The surface this binder covers is mostly a stretch of β-sheet, with the loops at its edges, where hydrophobic side chains lie among polar and charged ones. It belongs to a molybdate metabolism regulator from Planococcus, possibly just one domain of that protein, and the binder is a nanobody of 122 residues.

Target sequence: MEKSLVCITAYSNKFWKIKAQGNVFIVLYGKIGSGGSVNTKEFPSEELCLKEAYKLIDSKLKKGYRESDQEEEWSSRFSQKLDNLK

Starting nanobody: EVQLQASGGGFVQPGGSLRLSCAASGSGSSLRTVGWFRQAPGKEREFVSAIIGGTSEISYYADSVKGRFTISRDNSKNTVYLQMNSLRAEDTATYYCAPNKNMNPNRGPAYWGQGTQVTVSS

Predicted starting complex, target first:
């Protein structure tokens, strides 16, 4: 399971990405265009890992983050922006 | 705090391969969670790959290296490896490994150590 969220306003330009696999998830987050920060968390089960992952996603959506469901130009721009920072 | 030492860097042509090693320094700690980051001159440190868990190995890769790099662990040697194949000029950087589940690229030199240089040039 993997989700990518962004929060882009006049005063915010942040990304938040989560990937859950087995009983572990990894979160990559920070300013769009930066290398970002990494946080990982391990759980006793896959079920609990997914439950917590979706809880975090929901919390970010409530804070004004939106996801890139459509895999549209935004996702391409974001990936290209990361590449340009090399 | 555990300090890890990255090694195995070198000079290689595009399309070549290298294997990096990450081992604990000054501590007897087990390597449960290890992340690889890299930093090119004038750029911020960026995530490359992570291996997570003790008995159940779960691996993550940045999109830019997926399919080319493989992270693995040898528990008998308490060492994590990063196998880098199909290397490109853009992979040129100092590579660092870090032990904690909270890997902030802006942490200081005591956390990151000296790293190991990888140079990919024709």
């Amino acid at each position: 399971m993997e989700k990518s969220l962004v929060c882009i306003t006049a005063y915010s330009n942040k990304f938040w990405k989560i990937k859950a696999q087995g009983n572990v998830f990894i979160v990559l987050y920070g300013k769009i265009g930066s290398g970002g920060s990494v946080n990982t968390k391990e759980f006793p089960s896959e079920e609990l890992c997914l439950k917590e992952a979706y809880k975090l996603i929901d919390s970010k959506l409530k804070k004004g983050y939106r996801e890139s469901d459509q895999e549209e130009e935004w996702s391409s721009r974001f990936s290209q922006k990361l590449d340009n920072l090399k | 705090e555990v300090q890890l030492q990255a090694s195995g860097g070198g000079f290689v042509q595009p399309g070549g391969s290298l294997r990096l090693s990450c081992a604990a320094s000054g501590s007897g700690s087990s390597l449960r969670t290890v992340g690889w980051f890299r930093q090119a001159p004038g750029k911020e440190r960026e995530f490359v790959s992570a291996i997570i868990g003790g008995t159940s190995e779960i691996s993550y890769y940045a999109d830019s290296v997926k399919g080319r790099f493989t992270i693995s662990r040898d528990n008998s040697k308490n060492t994590v490896y990063l196998q880098m194949n199909s290397l490109r000029a853009e992979d040129t950087a100092t590579y660092y490994c870090a032990p904690n589940k909270n890997m902030n690229p802006n942490r200081g030199p005591a956390y990151w150590g000296q790293g190991t240089q990888v140079t990919v040039s024709s």

Every structure and every effect on binding described here is computed, not measured. Residues are numbered sequentially along each chain, not by an antibody scheme, and all swaps are in the binder.

At the start, the binder's CDR2 lies over the target's Gln21 and Val24, while CDR3 runs along target residues 36 to 40. Framework residues Phe47 and Tyr60 rest on the sheet, and the binder's Arg32 and Asp63 pair with the target's Glu42 and Lys17.

Is it true that R32S/N102Q would leave binding to the target unaffected?

Yes, predicted binding is essentially unchanged. In CDR1, serine gives up Arg32's salt bridge to the target's Glu42. In CDR3, Asn102's hydrogen bond to the target's Asn39 gives way to a glancing contact from the longer glutamine. Neither polar link seems essential, and the starting design stays.

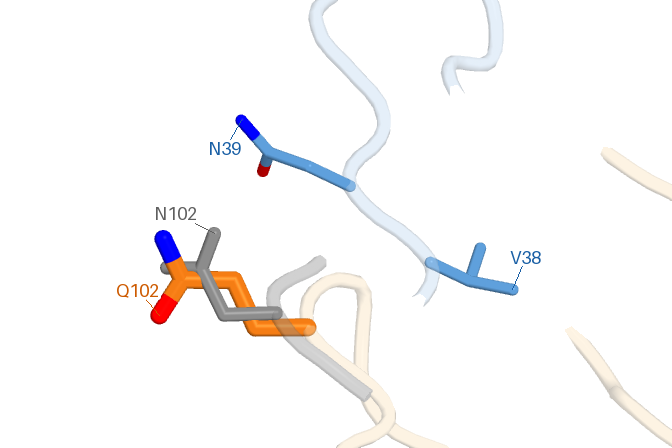
N102Q beside the target's Val38 and Asn39, with the old side chain gray, the new one orange and target residues blue. In every panel, a dashed line is a polar contact in that particular model; some don't hold up in repeat predictions, and the text doesn't count them.

In what direction, if any, would T33L move binding?

Downward, by the prediction. Thr33 in CDR1 only grazes the target's Thr40, and with leucine there the binder finds no reliable placement. The larger, wholly nonpolar side chain may not fit, though no new contacts can confirm this. The swap is dropped.

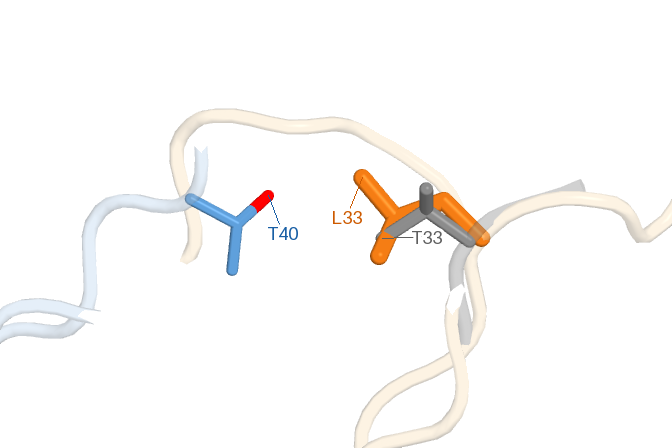
T33L, laid onto the earlier design's pose, near the target's Thr40.

Does the I58L variant retain, exceed or fall short of the binding of the best design so far?

It is predicted to exceed it by a wide margin. Ile58 in CDR2 rests on the target's Gln21 and Val24, and leucine keeps both while adding Lys19, Ala20 and Ile26. The binder's neighboring Glu57 also gains a backbone hydrogen bond to the target's Gln21. Leucine branches one carbon farther from the backbone, which may let it settle better across these strands. I58L is carried forward.

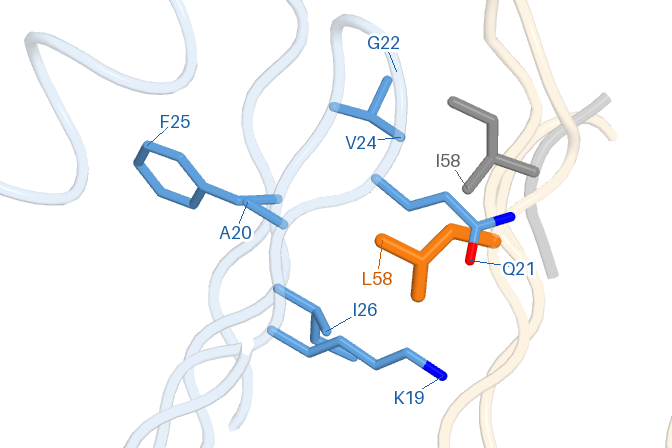
I58L among the target's Lys19, Ala20, Gln21, Val24 and Ile26.

Would T55S/L58I/N102Q give the target a stronger partner than the best design so far?

No, a much weaker one is predicted. Ser55 in CDR2 keeps threonine's hydrogen bonds to the target's Asn23 but loses the packing against it. Ile58 no longer reaches the target's Ile26, and Gln102 lacks the hydrogen bond to the target's Asn39. Undoing the leucine is the likeliest cause, given its effect alone. None of these swaps is kept.

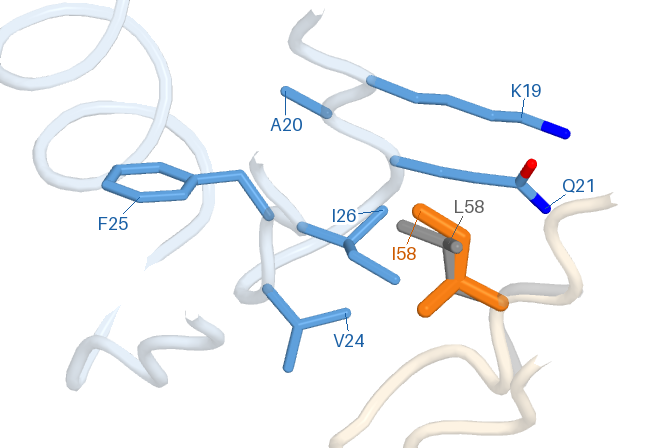
L58I with the target's Lys19, Gln21, Val24 and Ile26.

How should T55D/S56V be ranked against the best design so far?

About level in predicted binding. Asp55 keeps a backbone hydrogen bond and packing with the target's Asn23, losing the side-chain bond. Val56 sits against the target's Gln21 and Gly22, which serine only brushed. A small loss may offset a small gain, or neither may matter. The I58L design stays.

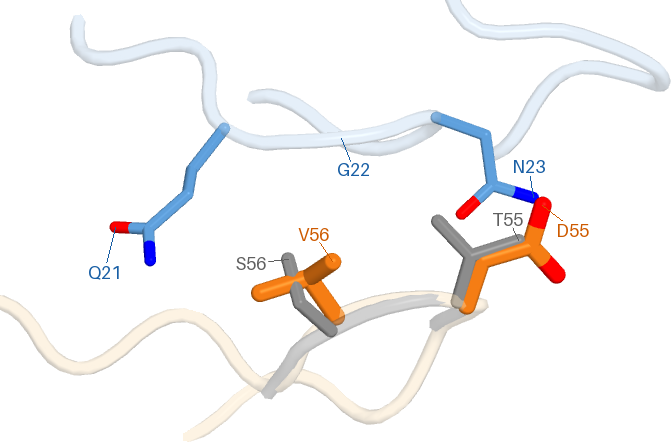
S56V and T55D beside the target's Gln21, Gly22 and Asn23.

Would I52L/L58I leave binding as it is?

No, predicted binding drops sharply. Ile52 in CDR2 lies on the target's Val24, Ile26 and Thr40, so it shares a hydrophobic patch with Leu58. Exchanging the two isomers leaves no dependable model of the complex. Since the composition is unchanged, shape presumably matters here as well as hydrophobicity. Both swaps are discarded.

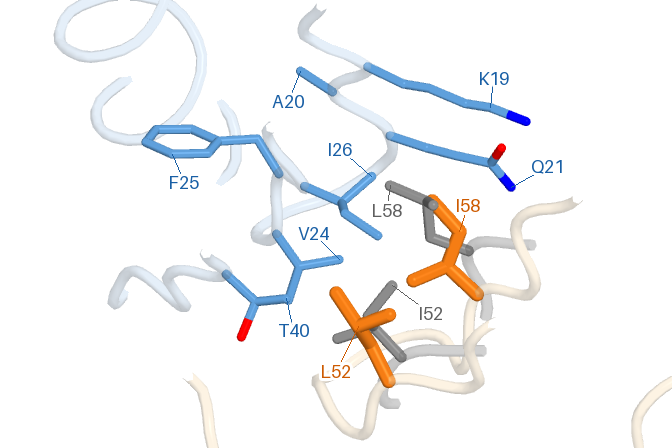
L58I and I52L with the target's Lys19, Gln21, Val24, Ile26 and Thr40.

Which way, if any, would T55S alone move binding?

Neither way, as modelled. Serine retains the hydroxyl and the hydrogen bonds to the target's Asn23, adding one to that residue's backbone while losing the packing. Threonine's methyl group looks dispensable, which further implicates L58I in the fall seen with T55S/L58I/N102Q. Thr55 remains.

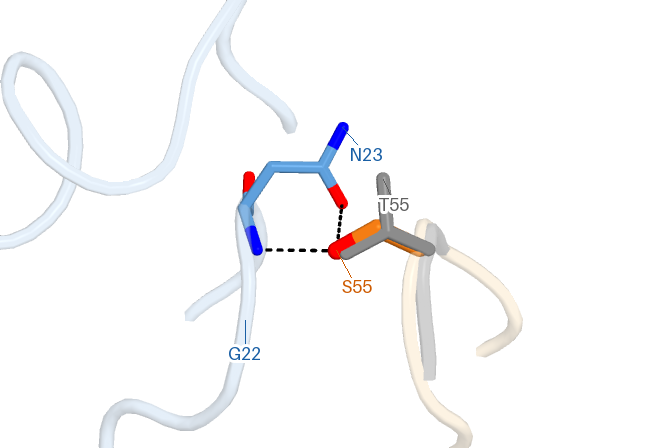
T55S beside the target's Gly22 and Asn23.

Does S56R/N100L match, exceed or fall short of the best design so far?

It exceeds it in predicted binding. Arg56 lies along the target's Gln21 and Gly22 and forms a salt bridge with Glu46 on a target helix, to which the binder's Thr55 now hydrogen-bonds too. In CDR3, Leu100 packs against the target's Thr40, where asparagine had no lasting contact. Meanwhile binder residues 101 to 103 lose their hydrogen bonds to the target's Val38, Asn39 and Thr40. Arginine's reach and charge plausibly help, but the two effects cannot be separated. Both swaps are carried forward.

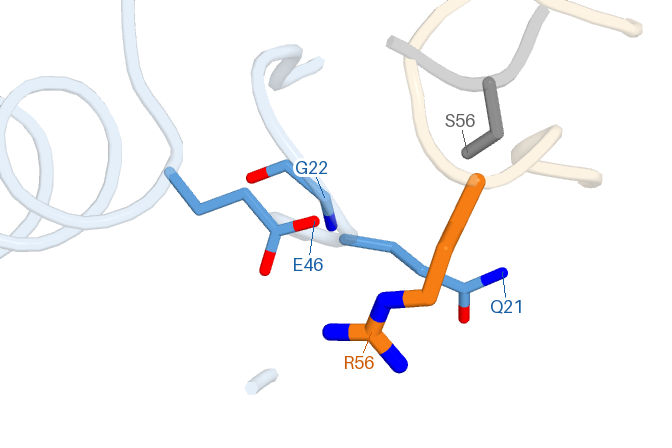
S56R with the target's Gln21, Gly22 and Glu46.

Would G28T/L100G/N102Q make a stronger partner for the target?

Yes, a stronger one is predicted. Position 28 in CDR1 stays clear of the target, Gly100 gives up leucine's contact with the target's Thr40, and Gln102 gains only a light touch. However, the binder's Lys101 and Met103 recover their backbone hydrogen bonds to the target's Thr40 and Val38. Glycine's flexibility may let CDR3 lie along that strand again, though no swap is tested alone here. This candidate becomes the best design so far.

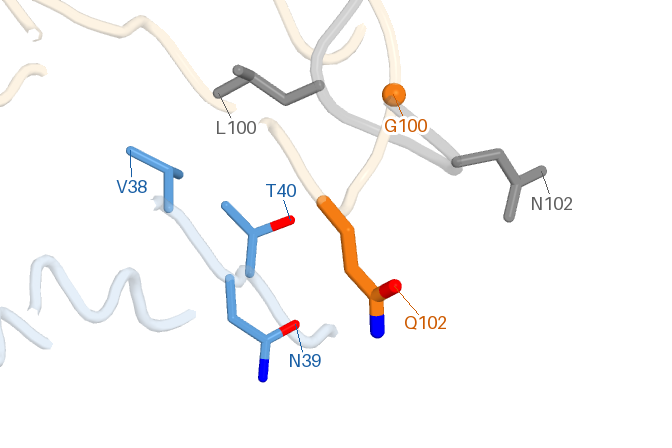
L100G and N102Q beside the target's Val38, Asn39 and Thr40.

Where should I52A/G53A/L58I rank against the best design so far?

Roughly level, the prediction says. Ala52 loses isoleucine's packing and merely brushes the target's Val24, while Ala53 grazes the target's Val24 and Glu42. This time Ile58 reaches all five target residues that leucine did, including Ile26. A smaller neighbor at 52 may give it room, so leucine's advantage seems to depend on its surroundings. The swaps are not adopted.

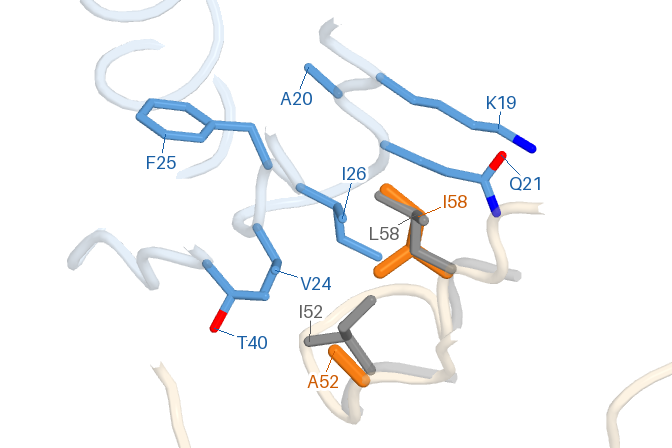
L58I and I52A with the target's Lys19, Gln21, Val24, Ile26 and Thr40.

Is it true that Q102N would make no difference to binding?

Yes, essentially none is predicted. Both amides only skim the target's Val38 and Asn39, and asparagine does not regain its original hydrogen bond. The gain from G28T/L100G/N102Q therefore probably comes from position 100, position 28 or both. Gln102 stays.

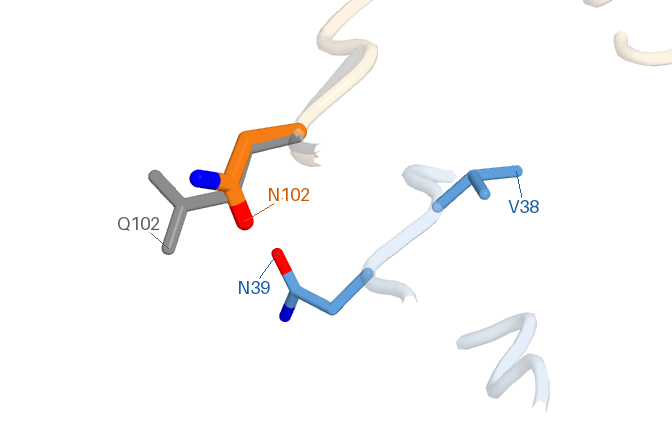
Q102N beside the target's Val38 and Asn39.

In what direction, if any, would T33H/I52L/M103S shift binding?

Downward, as computed. His33 gains a hydrogen bond to the target's Glu42, but Leu52 loses touch with the target's Ile26. In CDR3, Ser103 gives up both methionine's packing and its backbone hydrogen bond with the target's Val38. The new polar link apparently cannot make up for the lost nonpolar cover, though the blame cannot be assigned to one swap. The candidate is set aside.

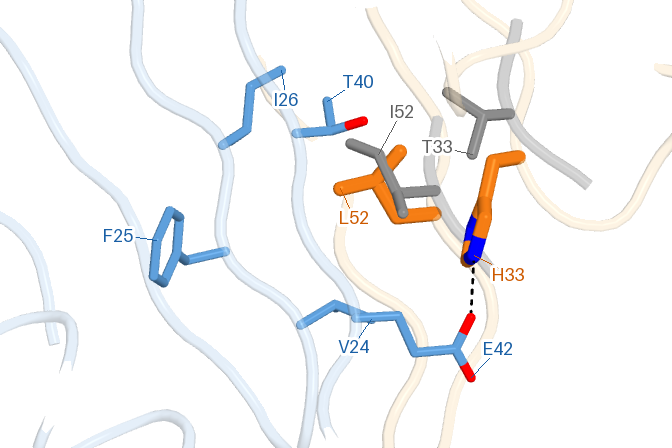
I52L and T33H with the target's Val24, Ile26, Thr40 and Glu42.

Does K101G/N104D retain, surpass or fall short of the binding of the best design so far?

It is predicted to fall short. In CDR3, Gly101 keeps lysine's backbone hydrogen bonds to the target's Thr40, and Asp104 brushes the target's Ser37 just as asparagine did, so the local contacts do not explain the drop. Farther off, CDR2 loses links to the target's Lys19, Ala20 and Glu46. A looser or more negative CDR3 may shift the whole binder. Neither swap is kept.

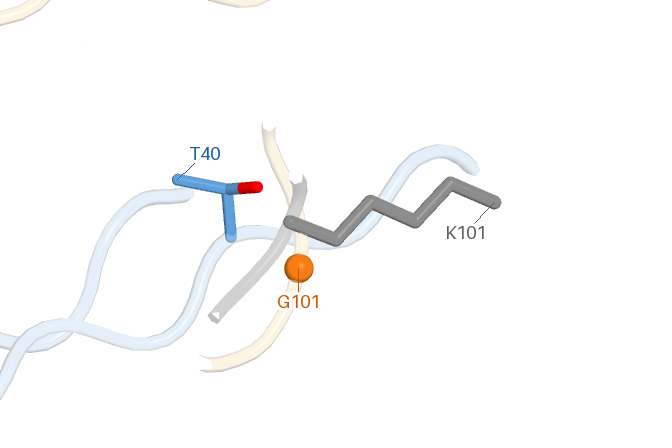
K101G beside the target's Thr40.

Would A50S give the target a stronger partner?

No, the prediction is for a far weaker one. Position 50 in CDR2 only grazes the target's Ile26, whether alanine or serine. Elsewhere, the binder's Thr55 loses its hydrogen bond to the target's Glu46, and its Leu58 slips off the target's Ala20. These changes seem small for such a fall, and a hydroxyl poorly satisfied beside the hydrophobic patch may be the real cost. Ala50 stays.

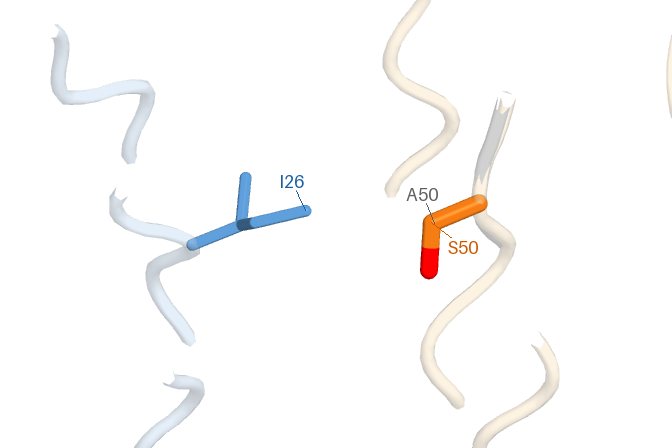
A50S next to the target's Ile26.

How does L58M/P105S rank against the best design so far?

Far below it in predicted binding. Met58 keeps all of leucine's contacts and adds the target's Phe25. In CDR3, Ser105 loses proline's packing on the target's Gly36 and Ser37. The binder's Phe47 and Lys101 also lose backbone pairings with the target's Gly35 and Thr40, although its Asn104 now bonds to that threonine. Proline's rigid ring may be what holds the loop in register, but methionine could share the blame. Both swaps are dropped.

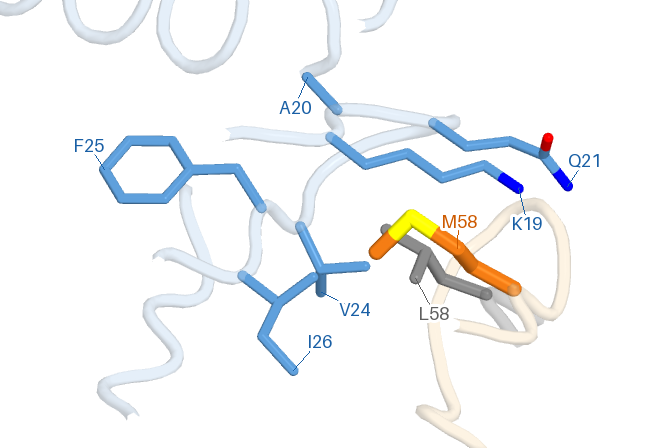
L58M among the target's Lys19, Gln21, Val24, Phe25 and Ile26.

Would G54I/S59Y/M103Y leave binding unaffected?

No, predicted binding falls steeply. In CDR2, Gly54 sits near the target's Asn23 and Val24, and Ser59 makes a backbone hydrogen bond to the target's Lys19. Met103 lies against the target's Val38. With bulkier residues at all three, no trustworthy complex emerges. Crowding or a distorted CDR2 turn is plausible, but the culprit is unknown. None is kept.

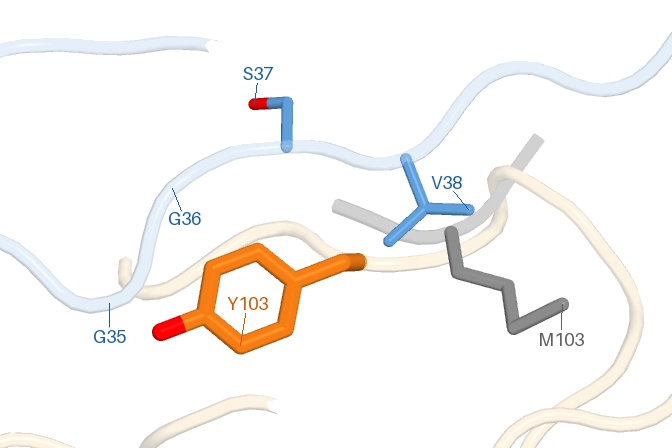
M103Y with the target's Gly35, Gly36, Ser37 and Val38.

Which design comes out best overall?

It is the starting nanobody with G28T/S56R/I58L/N100G/N102Q. Its interface is modelled with confidence, and it is predicted to bind far better than the start.

Final sequence: EVQLQASGGGFVQPGGSLRLSCAASGSTSSLRTVGWFRQAPGKEREFVSAIIGGTRELSYYADSVKGRFTISRDNSKNTVYLQMNSLRAEDTATYYCAPGKQMNPNRGPAYWGQGTQVTVSS

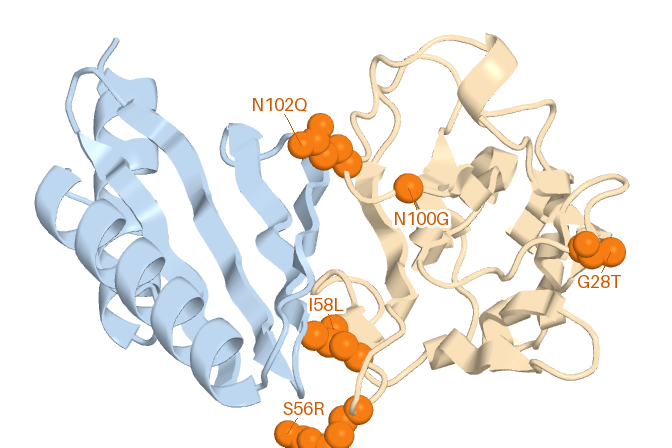
The whole final complex, with the target pale blue, the binder pale orange and the side chains that differ from the start as orange spheres.

What does this target want from a binder?

The predictions favor well-fitted nonpolar side chains over the target's Val24 and Ile26. Leucine at binder position 58 gives the clearest gain, beside Ile52 and Ala50, with Phe47 and Tyr60 extending the cover to the target's Leu28. Isoleucine at 58 keeps pace only in the candidate with alanines at 52 and 53.

They also favor a CDR3 that pairs backbone to backbone with the target's Val38 and Thr40, with Gly100, Lys101, Met103 and Pro105 as the best combination tried. At the rim, a small polar residue at 55 suits the target's Asn23. Arg56 accompanies a gain, though its salt bridge to the target's Glu46 does not persist in the final model. Position 102 accepts either amide, and Arg32's salt bridge appears optional.

The things to avoid, on these predictions, are serine at 50 and leucine at 33. Leucine at 52, replacements for Lys101, Met103, Asn104 or Pro105, and added bulk at 54 and 59 are also suspect, although they lose only in combination with other swaps.